Client: This site poses a mixed chemical problem. A helix offers greasy leucines set among charged and polar side chains, and beside it runs a strand whose backbone can hydrogen-bond to a partner. A binder has to cover the grease without stranding polar groups, and still lie close along the strand. The target is a bacterial (2Fe-2S) ferredoxin domain-containing protein, and the binder is a nanobody. Structures and outcomes here are all computed, with binding effects inferred from modelled complexes and not measured at the bench. Residues are numbered sequentially along each chain.

The target sequence: MDKIKSIEELRKLRETAQSFLKARQGEAKVKIYISMGTVGIAAGARDVLLAILDELQKRNFTDVQIIERGSMGLDIEEPVVAVERDGVKVYYGHVTPEMAREIVASHVINGQIVSDWVIAKE

The starting nanobody, our first parent: EVQLVESGGGLVQPGGSLRLSCAASGFTFTSYSMAWFRQAPGKEREFVAESYSPTLMVYGASVVGRFTMSRDDSKNTVYLQMNSLRAEDTAVYYCAARPRNSPDWEFEYWGQGTLVTVSS

What holds this parent in place?

Consultant: Mostly its second binding loop, CDR2. In the model, the binder's Y52, L56 and V58 pack on the target's helix around L53, and S53 hydrogen-bonds to Q57. The backbone of Y59 pairs with the target strand at I66 and E68, and the backbone of A61 pairs with E68. Framework residues F47 and V64 also rest on the strand. From CDR3, W105 covers R46, L49 and L50.

Client: Take Y52 in CDR2 first. What does Y52->F do, keeping the ring but dropping its hydroxyl?

Consultant: It is predicted to impair binding, so the parent stays. Y52 packs on the target's L53 and Q57, and F52 packs on the same two residues. The listed contacts therefore don't explain the loss. The likeliest reason is the missing hydroxyl, which gave the ring a polar edge in a partly polar spot.

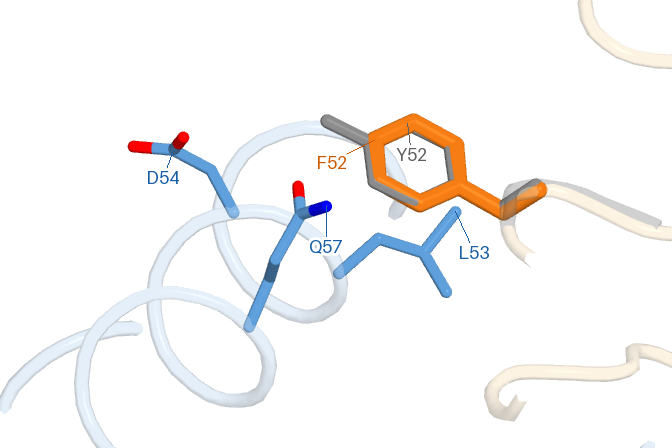
Close-up of Y52->F with the target's L53, D54 and Q57; the old side chain is gray, the new one orange and the target's residues blue. These views use one predicted model apiece and draw its polar contacts as dashes; the text goes by what most predictions agree on, which may be fewer bonds.

Client: Next, N101 in CDR3. What happens with N101->G, which removes the side chain altogether?

Consultant: This mutant is a poorer predicted binder, and the parent is kept. N101 has no steady contact with the target, while G101 just grazes L50. That small gain doesn't pay off. Glycine makes a loop more flexible, so CDR3 may be less well held in its binding shape, though the contacts can't confirm this.

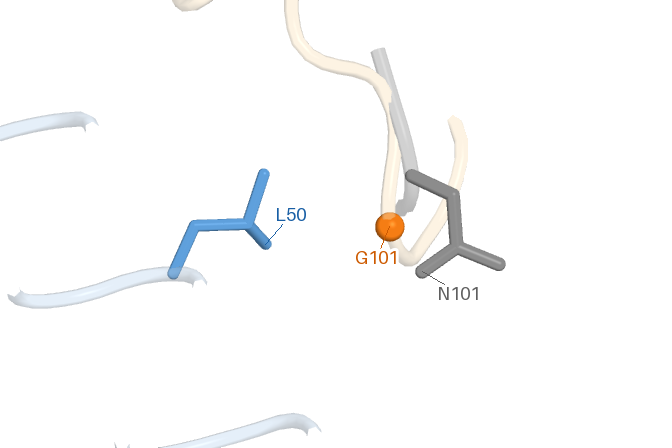
Close-up of N101->G with the target's L50.

Client: Back to CDR2. How does M57->L fare, swapping one greasy side chain for another of similar size?

Consultant: The predicted effect is positive, and M57->L is carried into the parent. The contacts hardly register it: M57 makes only a light touch on the target's I66, and so does L57. Leucine is less floppy than methionine, so it may cost less to hold still, but that is a tentative reading.

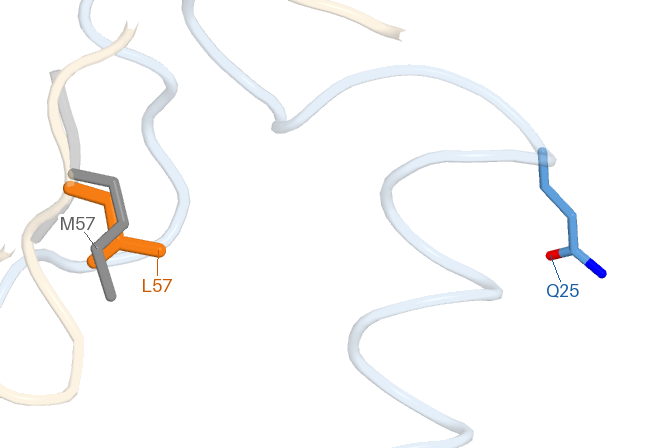
Close-up of M57->L with the target's Q25.

Client: Y59 lies along the target strand. What does Y59->R do, replacing an aromatic ring with a long, positively charged chain?

Consultant: The modelled interaction gets much weaker, and the parent is unchanged. Y59 pairs through its backbone with the target's I66 and E68. With R59 the prediction doesn't settle on a dependable placement, so no replacement contacts can be read. A long charged chain probably sits badly here, even with the acidic E68 nearby.

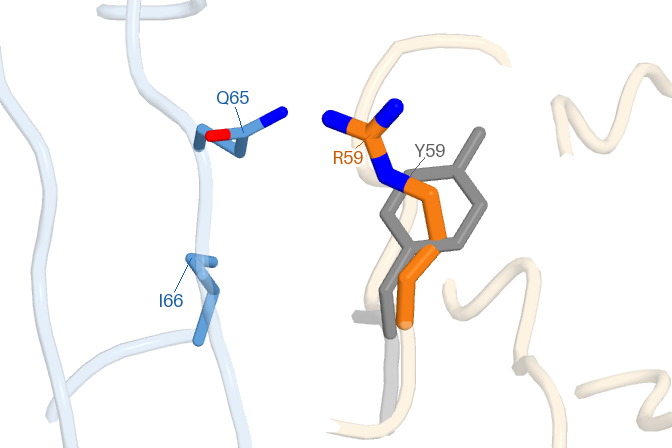
Close-up of Y59->R, laid onto the parent's pose, with the target's Q65 and I66.

Client: And Y59->K, which has the same charge on a slimmer chain?

Consultant: K59 also impairs predicted binding by a large margin, so Y59 remains in the parent. This time the placement is readable, and the backbone hydrogen bonds to I66 and E68 survive. What goes missing is a neighbour's contact: the binder's V64 no longer packs on the target's Q65. As with arginine, the charge seems unwelcome at this position.

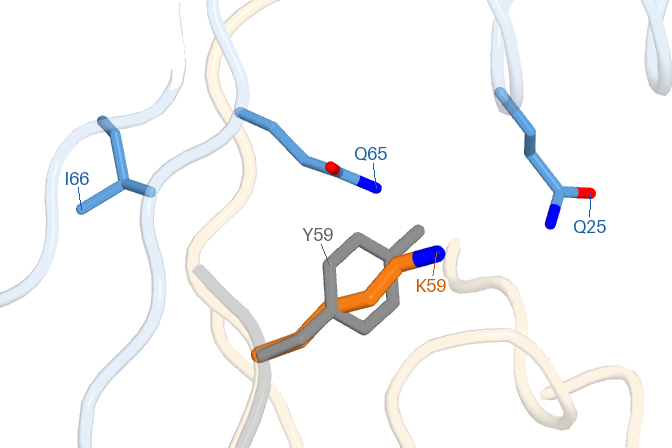
Close-up of Y59->K with the target's Q25, Q65 and I66.

Client: Position 57 now holds leucine. What about L57->I, the same atoms with the branch moved next to the backbone?

Consultant: It makes a far poorer predicted binder, and L57 stays. Both side chains only brush the target's I66, so the contacts give no explanation. The difference is one of shape: isoleucine's bulk sits close to the backbone, which may strain the loop.

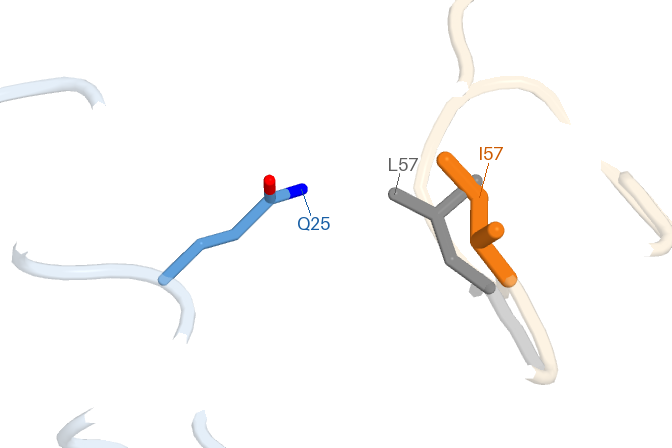
Close-up of L57->I with the target's Q25.

Client: Does the same swap one residue earlier, L56->I, behave any differently?

Consultant: No, binding is again predicted to suffer badly, and the parent keeps L56. Yet the contacts look richer. L56 packs on the target's L56 and Q57, whereas I56 packs on those two and L53 as well, and the binder's S53 gains a hydrogen bond to Q57. More contacts don't mean a better mutant here. Isoleucine's different shape may fit the patch less comfortably, but the model doesn't show why.

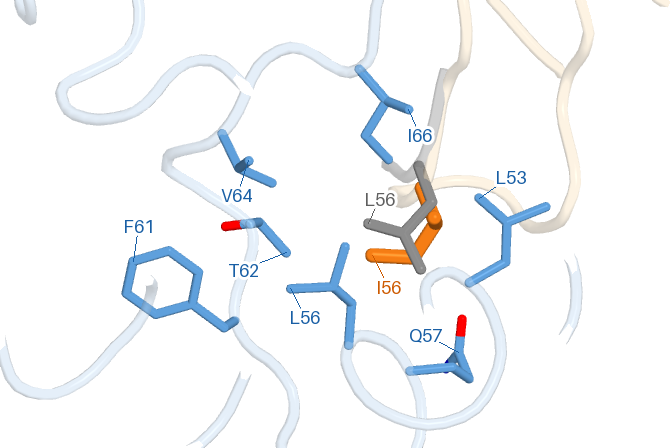
Close-up of L56->I with the target's L53, L56, Q57, F61, T62, V64 and I66.

Client: Returning to Y52, what does Y52->V do? It stays greasy but gives up the ring.

Consultant: The predicted effect is strongly negative, and Y52 is retained. The tyrosine packs on the target's L53 and Q57; for V52 the model offers no trustworthy arrangement to compare. Valine is much smaller and has no polar group, so it probably can't cover both the greasy and the polar neighbour.

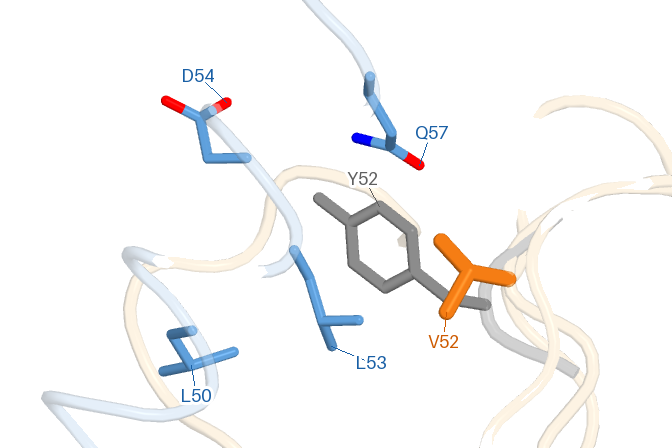
Close-up of Y52->V with the target's L50, L53, D54 and Q57.

Client: L56 could also be made larger. How does L56->F do?

Consultant: Much worse than the parent, by prediction, so leucine holds its place. L56 packs on the target's L56 and Q57, but the complex with F56 isn't predicted reliably enough to say what the ring touches. Phenylalanine is greasy too, so the likely problem is its bulk and rigid shape.

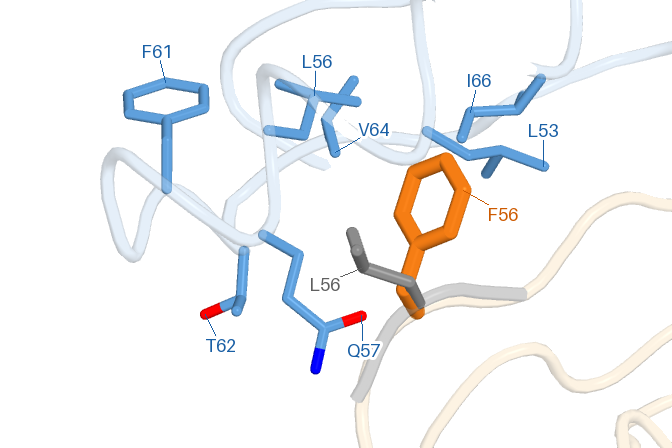
Close-up of L56->F, laid onto the parent's pose, with the target's L53, L56, Q57, F61, T62, V64 and I66.

Client: Next door in CDR2 is T55. What follows from T55->G, which strips the side chain away?

Consultant: It is predicted to improve binding, and G55 joins L57 in the parent. This happens although contact is lost: T55 packs on the target's T62, and G55 only skims it. Perhaps the threonine was slightly crowded, and the smaller residue lets the loop settle more easily.

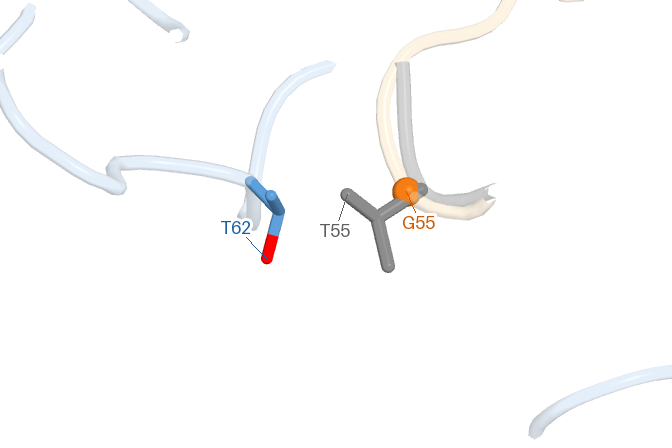
Close-up of T55->G with the target's T62.

Client: In this new parent, what does Y52->S do? It keeps a hydroxyl but loses the ring.

Consultant: The modelled interaction becomes far weaker, and the parent is left as it was. Y52 still packs on the target's L53 and Q57, while S52 yields no pose firm enough to interpret. A small polar residue offers little to cover a leucine, so a hydroxyl without the ring appears insufficient.

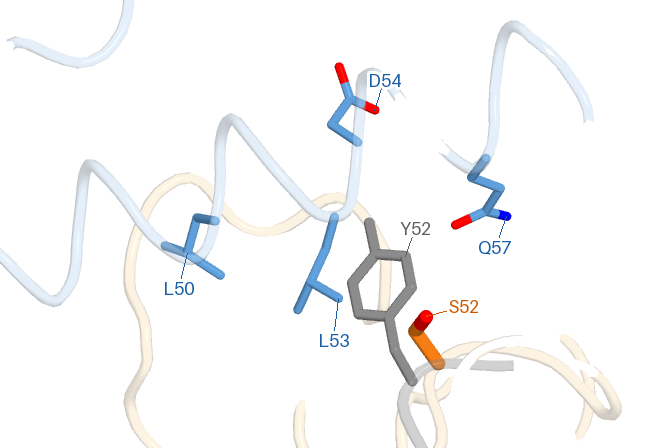
Close-up of Y52->S with the target's L50, L53, D54 and Q57.

Client: At Y59, how about Y59->V, an uncharged and much smaller side chain?

Consultant: Predicted binding is about the same, so there is no case for replacing the parent. V59 keeps the backbone hydrogen bonds to the target's I66 and E68, although the binder's V58 loses its packing on E68. Since the backbone does the pairing, an uncharged side chain of either size seems acceptable.

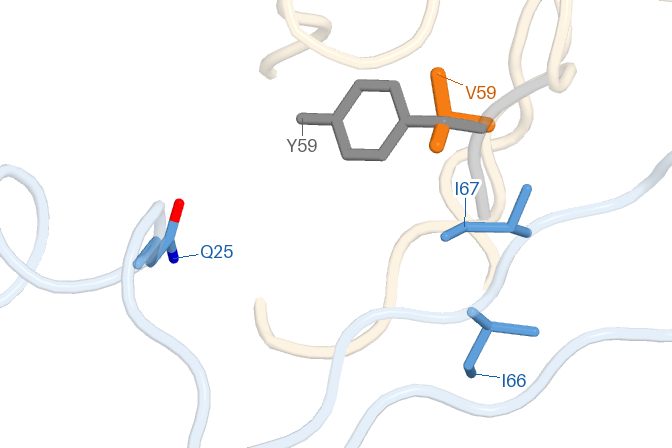
Close-up of Y59->V with the target's Q25, I66 and I67.

Client: Over in CDR3, what does W105->Y change? It trades a large ring system for a smaller ring with a hydroxyl.

Consultant: Y105 gives a better predicted binder and enters the parent alongside L57 and G55. W105 packs on the target's R46 and L50; Y105 packs on both and on L49 too. A smaller aromatic with a polar end plausibly suits a spot where leucines sit beside a charged arginine.

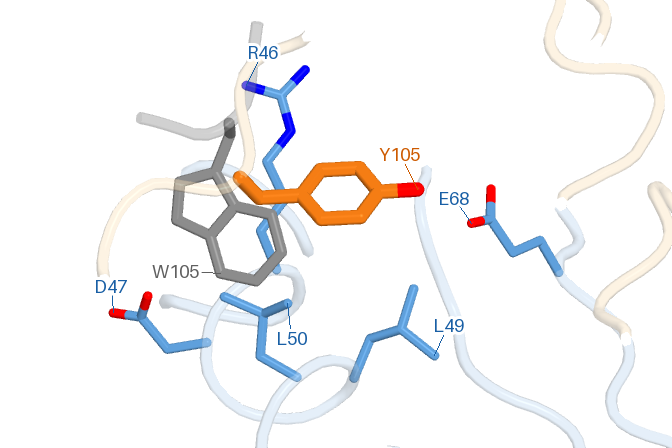
Close-up of W105->Y with the target's R46, D47, L49, L50 and E68.

Client: With those changes in place, what happens if position 57 goes back, L57->M?

Consultant: Hardly anything: the mutant is predicted to bind about as well, and the parent keeps L57. Either residue makes only a faint contact with the target's I66. The advantage leucine showed in the earlier parent isn't evident in this one, so it is best regarded as modest or dependent on its surroundings.

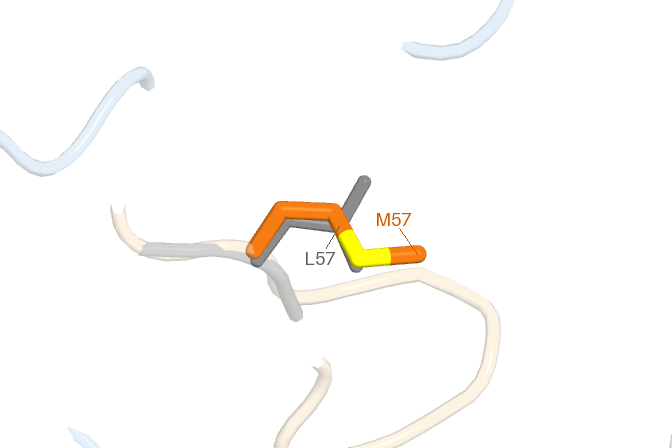
Close-up of L57->M, with no target residue close enough to be drawn.

Client: What about L56->T, which is smaller and partly polar?

Consultant: This one sharply impairs predicted binding, and L56 stays in the parent. L56 now packs on the target's L56, Q57 and T62; T56 packs on L53 instead, and the whole pose shifts. The binder's S53 loses its hydrogen bond to Q57, while its E106 gains a salt bridge with R46. That new charge pair doesn't rescue the mutant. Threonine probably supplies too little greasy surface to anchor the loop.

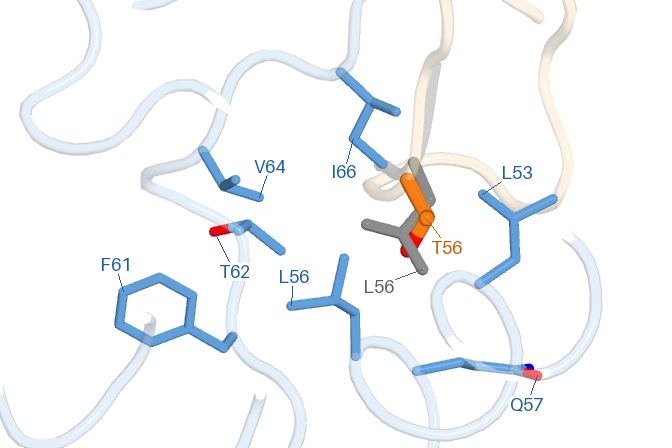
Close-up of L56->T with the target's L53, L56, Q57, F61, T62, V64 and I66.

Client: And L57->R, putting a long positive charge at position 57?

Consultant: No real difference is predicted, so the parent stands. R57, like L57, makes just a slight contact with the target's I66. The charge is probably tolerated because this side chain is not buried against the target.

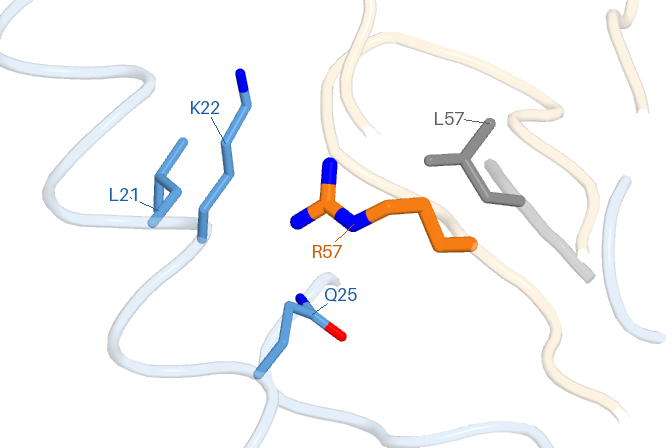
Close-up of L57->R with the target's L21, K22 and Q25.

Client: Which design comes out best overall, and how does it compare with the start?

Consultant: The best is the parent carrying M57->L/T55->G/W105->Y, and it is predicted to bind far better than the starting nanobody. Its modelled interface is confident and keeps the original layout. One blemish is the binder's E50, which sits near the target's E68, a like charge.

The final design: EVQLVESGGGLVQPGGSLRLSCAASGFTFTSYSMAWFRQAPGKEREFVAESYSPGLLVYGASVVGRFTMSRDDSKNTVYLQMNSLRAEDTAVYYCAARPRNSPDYEFEYWGQGTLVTVSS

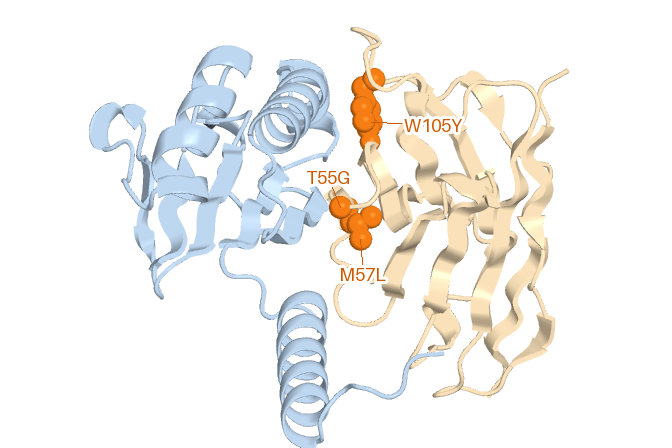
The whole final complex, with the target in pale blue, the binder in pale orange and the side chains that differ from the start as orange spheres.

Client: What, then, does this target want from a binder?

Consultant: The predictions favor a snug CDR2 on the helix and strand, with an aromatic from CDR3 alongside.

Position 52 wants a tyrosine, ring and hydroxyl together: F is worse, and V and S are far worse. Position 56 wants leucine itself, since I, F and T all cost a great deal. At position 59 the backbone pairs with the strand, so Y or V will serve, but the positive charges of K and R are best avoided.

Position 57 is more forgiving. L, M and R come out level in the later parent, though L beat M earlier; I, tested only in the earlier parent, is the one to avoid. Glycine is favored at 55 but not at 101, so flexibility is no general remedy. At 105, tyrosine is preferred to tryptophan beside R46 and the leucines.

The predictions also warn against counting contacts. L56->I gains some and fares far worse, while T55->G gives some up and improves. Fit seems to matter more than the number of touches, and only an experiment can show whether any of these designs really binds.